# Side-chain recognition between a helical minibinder and a DUF7352 protein

The starting design is an 88-residue helical minibinder that rests against the strands and loops of a DUF7352 domain-containing protein.

Target: MITIHKYPIKMHELFSLKMPAGATMLHVAVQHNIPQLWVRVDTSQPEREYLFGIFGTGHDLNKTMNPVDSYNPVALAPHLGSFMIHNDNLVFHLFGGIYA

Starting binder: LSDKELRRELAEYLLSIVNKLQNGEATAEEAEEAVAEALSVLEKHIDRFSKEVASKVREYRRALDEGEFGGIVSLAYALGEIAELLSQ

Structure prediction before any mutation:
Amino acid sequence: MITIHKYPIKMHELFSLKMPAGATMLHVAVQHNIPQLWVRVDTSQPEREYLFGIFGTGHDLNKTMNPVDSYNPVALAPHLGSFMIHNDNLVFHLFGGIYA
Amino acid sequence: LSDKELRRELAEYLLSIVNKLQNGEATAEEAEEAVAEALSVLEKHIDRFSKEVASKVREYRRALDEGEFGGIVSLAYALGEIAELLSQ
């Protein structure tokens, strides 16, 4: 079945979600103070791990190439959306939707 | 200071830290130190907070001590949440 699923996002620079293979990332928004990702899925497909990450405005995404720090594979992945939270005092940007 | 005035001043203090963390003005180590200090300030006044705020302060102190934060984003989110709750 082709349908729309919703997944809560972790507030981390790198996290994963299990969803059907071939998923299409649709929208990022805050619902009841919880950041959510809406995804078009085909529920007949086997589940895959997808990688995601969140960064703040002004964060250095090029630091993924820093030899001392851990590499973050989602820093150069597609931008999926941005959202504000906690009385709009925080602005974050979601990247990823790539296979683990 | 009244409880209302204290909460307002603490929220402003927390948001100053949140802005630095969100804007990339701190390393991960600097962010953890700033959050540890912020939590210590909050803990001094914990008896003057709602049960919800006090519970979050204790939750995030434990998370910090156990190394359960995922980085600067989660640290900024935690302080931002407490600041929002203090403002209610």

All structures and binding outcomes here are computed predictions, not measurements.

On binder helix 1, L15 lies against target N89 and V18 against target L90, while L21 and Q22 make backbone hydrogen bonds to target H59. Binder I72, in the loop before helix 4, bonds through its backbone to target E13. Along helix 4, V73 meets target M11, E13, I54 and F92, Y77 covers target M11, I85 and H86, and E81 and E84 sit beside target H86.

Each step makes substitutions in the binder and compares the result with the baseline, the best design up to that point. Substitutions carry forward only when a variant becomes the baseline.

## Helix 4 beside target H86

Step 1 combines E81R and E84K. Both glutamates touch target H86; E84 hydrogen-bonds to it and to target N33, and also contacts target N87. Relative to the baseline, the pair makes a far poorer predicted binder, with no reliable placement on the target. Replacing two acids with bases probably disrupts this polar patch, though their effects cannot be separated.

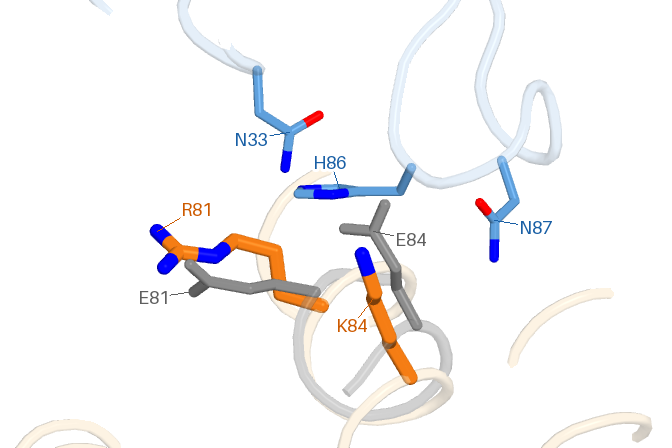
E81R and E84K, overlaid on the earlier pose near target N33, H86 and N87, with old side chains gray, new ones orange and target residues blue. In every panel, a dashed line is a polar contact in that particular model; the description keeps to bonds found in a majority of the models.

## The end of helix 1

Step 2 makes L21T and Q22L. Both original residues bond through the backbone to target H59, and Q22 also contacts target L90 and V91, hydrogen-bonding to the latter's backbone. Carrying these substitutions, the binder is essentially unchanged in predicted binding, and the baseline stands. The pose shifts: T21 has no lasting contact, while L22 lies against target G56 and H59 and forms a main-chain bond with target D60. Binder V73 loses its bond to target E13, and binder E84 its bond to target N33. Gains and losses appear to cancel.

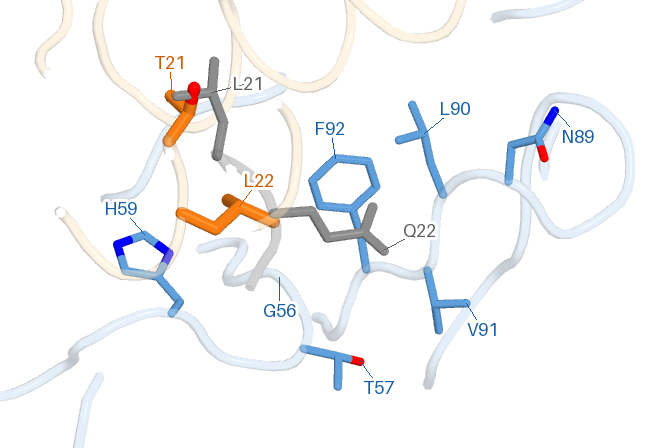
L21T and Q22L with target G56, T57, H59, L90 and V91.

Step 3 pairs N23M with A76P. Binder N23 only grazes target T57 and G58, and A76 grazes target L90. This variant is a weaker predicted hit than the baseline, and its position is uncertain. Proline is a plausible cause, since it removes a backbone hydrogen-bond donor inside helix 4.

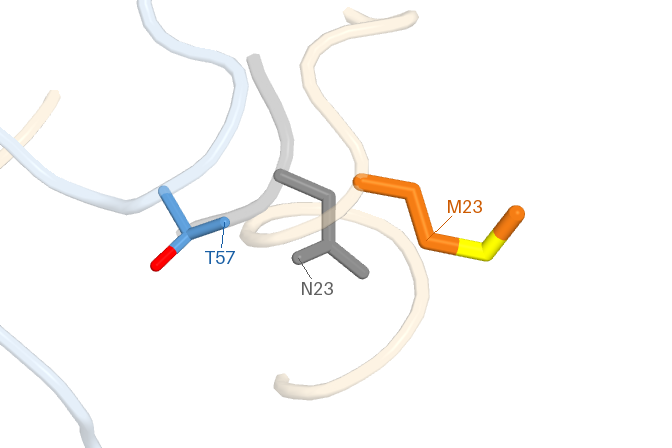
N23M beside target T57.

Step 4 tries Q22L with G24Y, replacing the glutamine bonded to target V91 and a loop glycine that brushes target T57, G58 and H59. The predicted call is worse, without a dependable pose. Since Q22L is tolerated in step 2, suspicion falls on tyrosine, which may crowd a turn suited to glycine.

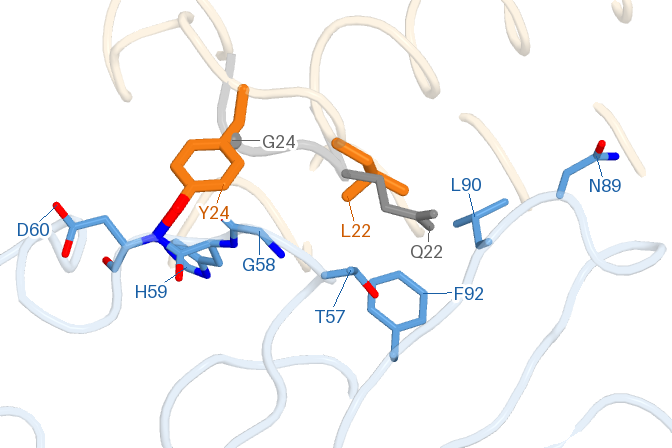
Q22L and G24Y near target T57, G58, H59, D60 and L90.

Step 5 makes Q22N and G71P, shortening the amide beside target V91 and replacing a loop glycine that lightly touches target E13. Introducing them brings an improvement in predicted binding, and this becomes the baseline. N22 keeps the contact with target L90 and the bond to the target V91 backbone, while its main chain now pairs with target T57. P71 nestles against target E13, T64 and M65. The shorter amide may fit more closely, and proline may stiffen the loop while adding contact surface; either could contribute.

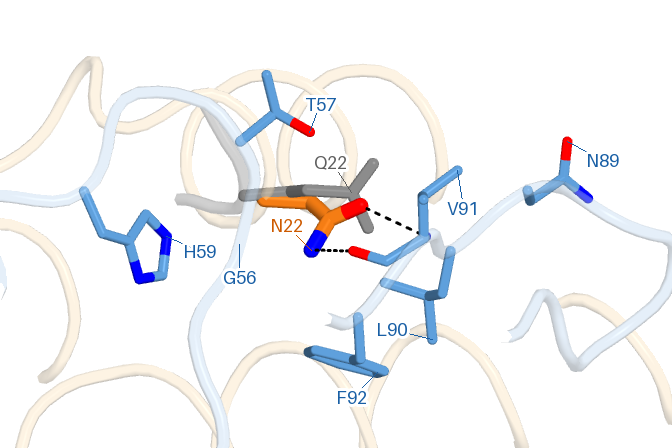
Q22N with target T57, H59, L90 and V91.

## The loop before helix 4 and the flanking helices

Step 6 combines N19Q and I72T. Binder N19 skims target N89, while I72 bonds through its backbone to target E13 and rests on target H59. The pair makes a much poorer predicted binder than the baseline, with no trustworthy pose. Threonine keeps isoleucine's branching but is smaller and polar, so it may cover the histidine ring poorly.

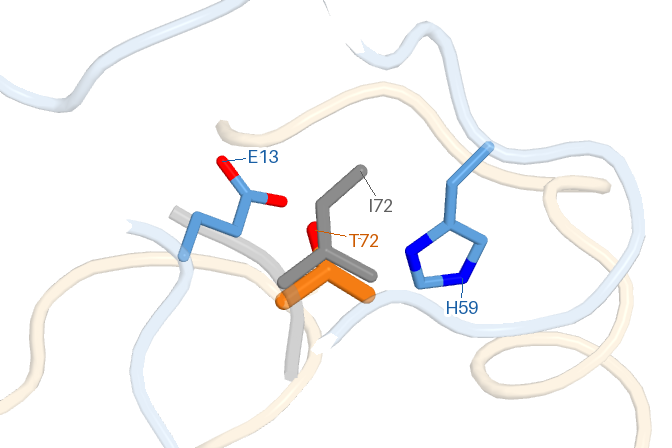
I72T beside target E13 and H59.

Step 7 makes L21M and P71Y. Binder L21 has its backbone bond to target H59, and P71 touches target E13, T64 and M65. With these substitutions, predicted binding is impaired. M21 keeps its bond. Y71 retains proline's partners, reaches target N66, and hydrogen-bonds to target E13 and the N66 backbone, but binder E84 loses its bond to target N33. The added contacts may not repay the loss of loop rigidity, or methionine may be responsible.

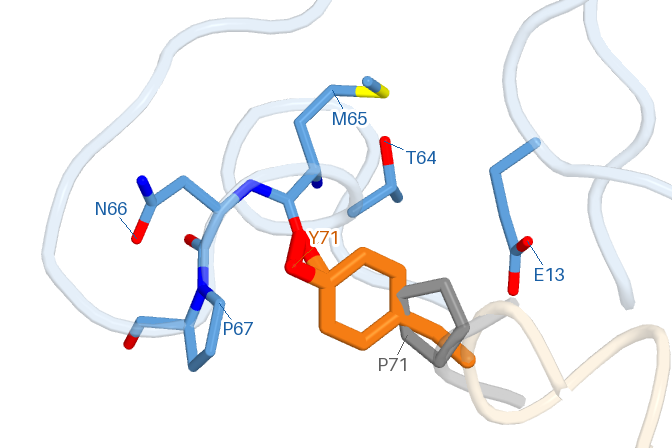
P71Y with target E13, T64, M65, N66 and P67.

Step 8 tests A28E with I72T. Binder A28, on helix 2, just reaches target V68, and I72 rests on target H59. The variant is a far weaker predicted hit and cannot be placed with confidence. The resemblance to step 6 points toward their shared threonine.

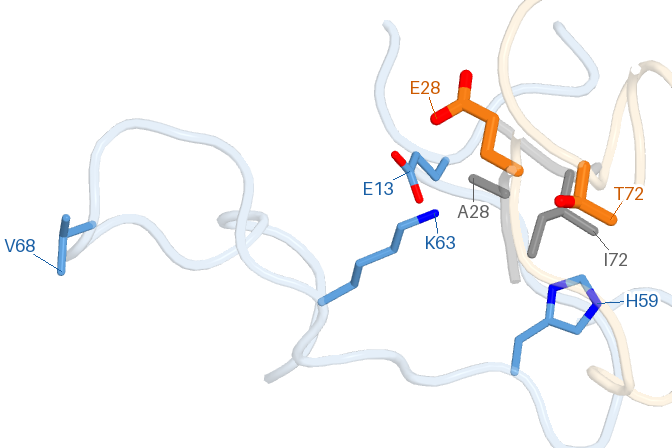
A28E and I72T near target E13, H59, K63 and V68.

Step 9 pairs L1P with N22Q. Binder L1 makes no sustained contact, whereas N22 engages target T57, L90 and V91. The predicted call is worse. P1 stays clear of the target, and Q22 resumes its original contacts, exchanging the main-chain bond with target T57 for one with H59. Because only position 22 touches the target, this suggests that asparagine contributes to the gain in step 5.

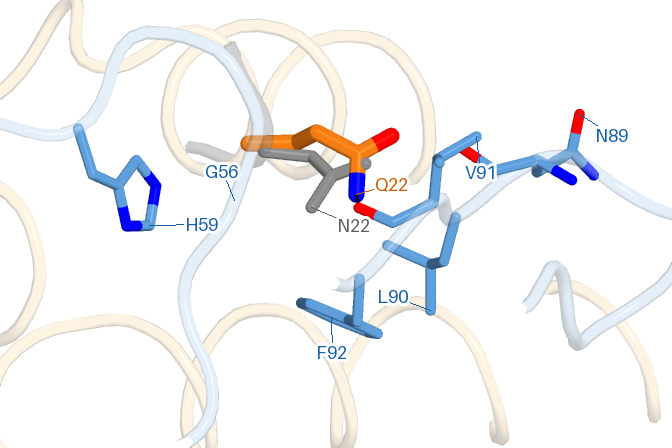
N22Q with target H59, L90, V91 and F92.

Step 10 makes N22F and E84K, replacing the amide bonded to target V91 and the acid bonded to target N33 and H86. The result is a steep decline in predicted binding, with no settled pose. Neither phenylalanine nor lysine can accept a hydrogen bond through its side chain, and the ring may also be too bulky, so either could be the cause.

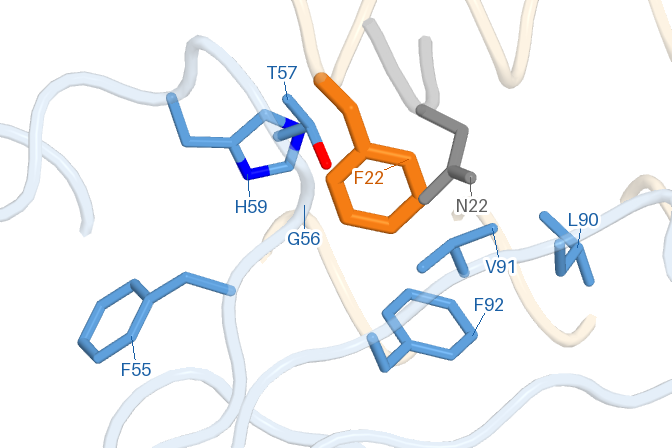
N22F, overlaid on the earlier pose, near target T57, H59, L90, V91 and F92.

Step 11 combines I72L and E84S, at the isoleucine on target H59 and the glutamate beside target N33 and H86. Relative to the baseline, they make a far poorer predicted binder whose placement is unresolved. Leucine is equally hydrophobic but branches differently, and serine may be too short to reach glutamate's partners. Shape and reach are both possible explanations.

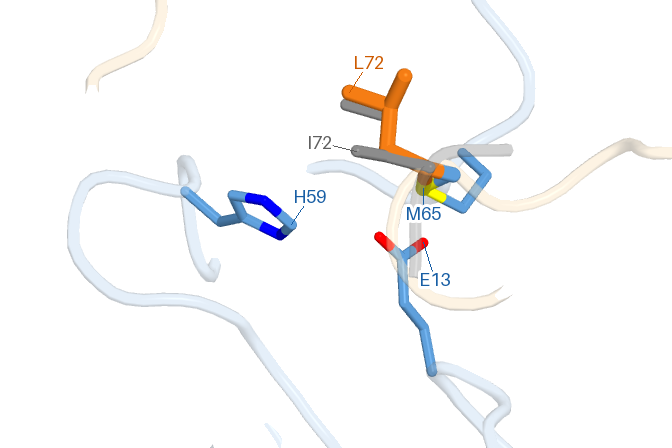
I72L beside target E13, H59 and M65.

## The face of helix 4

Step 12 makes A76L and G80Y. Both small residues lightly touch target L90, and G80 also skims target H86. Carrying the pair, the binder is improved in predicted binding and becomes the baseline. L76 meets target F92, and Y80 lies across target I85, H86 and L90. Together they probably fill space over a largely hydrophobic surface.

The interface also readjusts. Binder N22, E68 and F69 gain backbone bonds to target H59, H12 and N66, respectively. Binder L15 leaves target N89, L21 loses its bond to target H59, and N22 its bond to target V91.

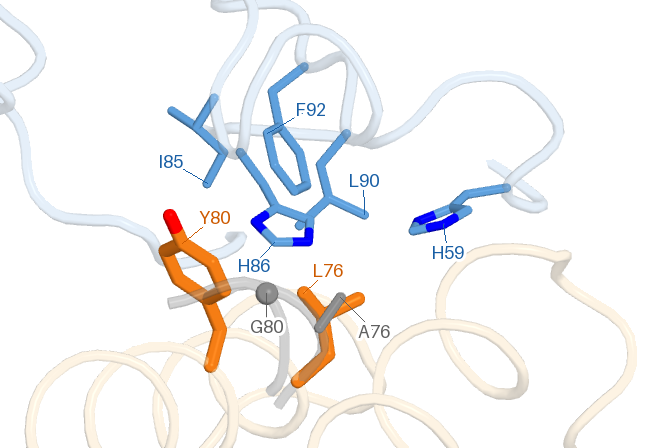
A76L and G80Y with target I85, H86, L90 and F92.

Step 13 pairs N19Q with V73I. Binder N19 now grazes target L90, while V73 sits among target M11, E13, I54, F55 and F92, with a backbone bond to E13. This variant is a stronger predicted hit and becomes the baseline. Q19 touches target N89 and hydrogen-bonds to its backbone. I73 keeps valine's contacts and adds target H12 and H59. Each gains one carbon, which seems to extend its reach without changing its chemistry.

Binder L21 and N22 recover their lost bonds and N22 meets target F92, while binder E68 and S74 lose bonds to target H12 and E13, respectively. The presence of N19Q here further implicates I72T in step 6.

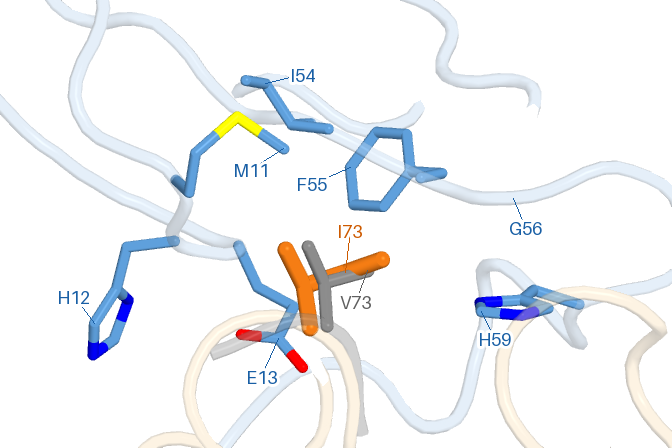
V73I among target M11, H12, E13, I54, F55 and H59.

## Around target H59 and the binder's periphery

Step 14 makes D3E and L21M. Binder D3 has no regular target partner, and L21 bonds through its backbone to target H59. The predicted call is far worse, with no reliable pose. Methionine can make that bond, as in step 7, so the contacts do not explain the loss.

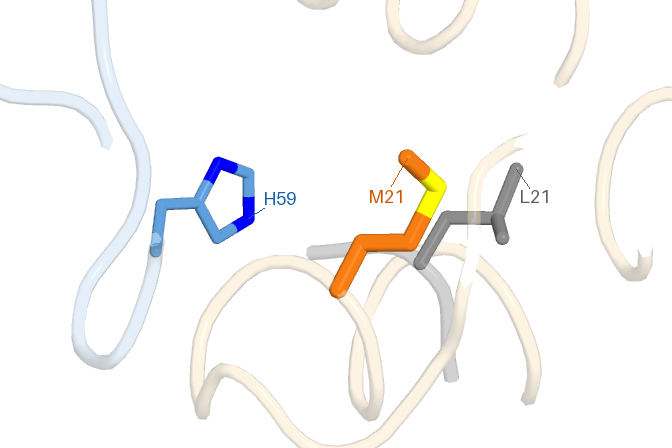
L21M, overlaid on the earlier pose, beside target H59.

Step 15 combines A28P and I72T. Binder A28 no longer holds a target contact, while I72 still engages target E13 and H59. Introducing them brings a sharp decline in predicted binding and leaves the placement uncertain. Threonine again may weaken the packing, although proline could also disturb helix 2.

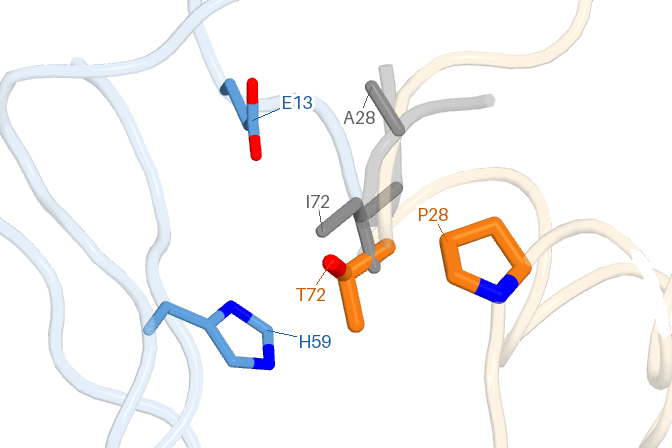
A28P and I72T, with target E13 and H59.

Step 16 pairs L21M, at the residue bonded to target H59, with A28P, away from the target. They make a much poorer predicted binder than the baseline, without a convincing pose. An effect on the binder's own fold around helices 1 and 2 is possible but unproven.

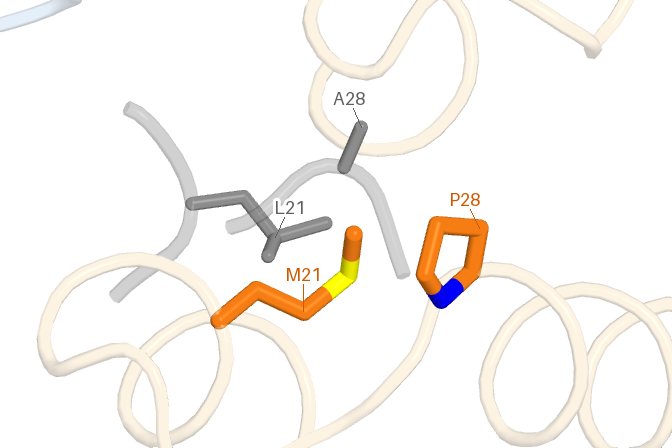
L21M and A28P, with no target residue near enough to draw.

Step 17 makes D3E and K4E, early in helix 1, where neither original residue keeps contact with the target. With both, the binder is severely impaired in predicted binding and has no well-defined placement. The added negative charge might matter, but no interface contact accounts for this result.

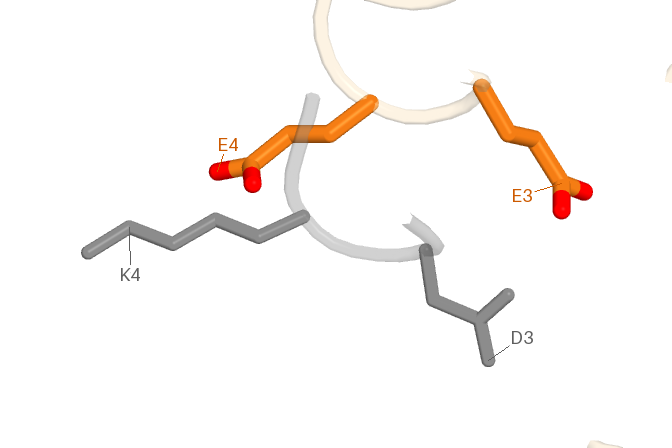
D3E and K4E, overlaid on the earlier pose, with no target residue near enough to draw.

Step 18 combines L21M and I72T, whose original residues both engage target H59. The variant is a far weaker predicted hit, again without a dependable pose. Both substitutions accompany losses wherever they appear, so neither can be singled out.

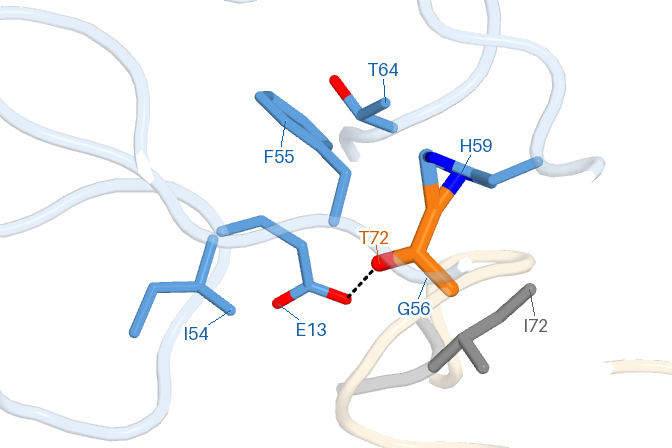
I72T near target E13, I54, F55, H59 and T64.

Step 19 makes F69R and L76I. Binder F69 bonds through its backbone to target N66, and L76 rests on target F92. The predicted call is far worse. R69 touches target M65 instead of making that bond. I76 still meets target F92, but binder N22 loses contact with that ring, and binder I73 with target H59. A charged loop residue or the altered branching at 76 may loosen the neighbouring packing.

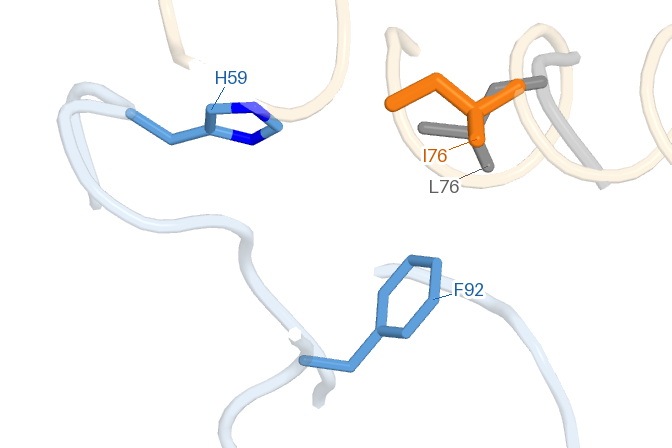
L76I beside target H59 and F92.

## The assembled interface

The best design is that of step 13, carrying N19Q, Q22N, G71P, V73I, A76L and G80Y. Its predicted binding is far better than that of the starting design, and its interface is modelled with confidence.

Final binder: LSDKELRRELAEYLLSIVQKLNNGEATAEEAEEAVAEALSVLEKHIDRFSKEVASKVREYRRALDEGEFGPIISLLYALYEIAELLSQ

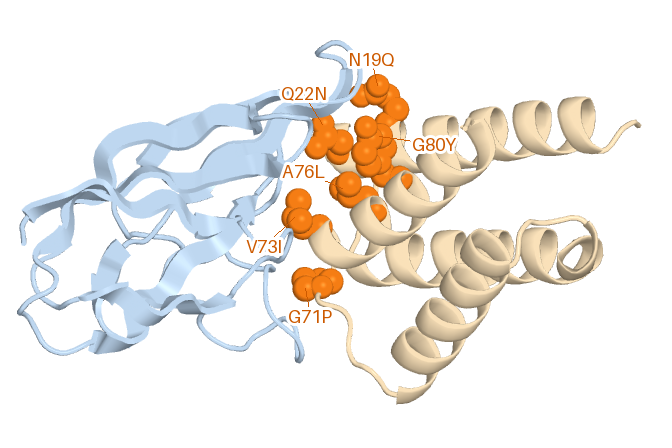
The final complex, with the target pale blue, the binder pale orange and side chains that differ from the start as orange spheres.

## What the target asks of a binder

The predictions favor a well-filled hydrophobic face on helix 4: isoleucine at 73 among target M11, I54, F55 and F92, leucine at 76 on target F92, and tyrosines at 77 and 80 over target M11 and the I85–L90 patch. In the preceding loop, they favor proline at 71 against target T64 and M65, isoleucine at 72 on target H59, and phenylalanine at 69, whose backbone bonds to target N66.

On helix 1, they favor amides of suitable length, glutamine at 19 and asparagine at 22, bonded to the backbones of target N89 and V91. Binder V18 covers target L90, and L21 bonds to target H59.

Since substitutions come in pairs, individual preferences remain inferences. The most repeated warnings are against threonine at 72, methionine at 21 and replacing E84, although that glutamate is not among the final design's steady contacts. The predictions also discourage proline at 28 or 76, aromatic rings at 22, 24 or 71, and the pairing of arginine at 69 with isoleucine at 76. Even positions 3 and 4, away from the target, are best left as they are.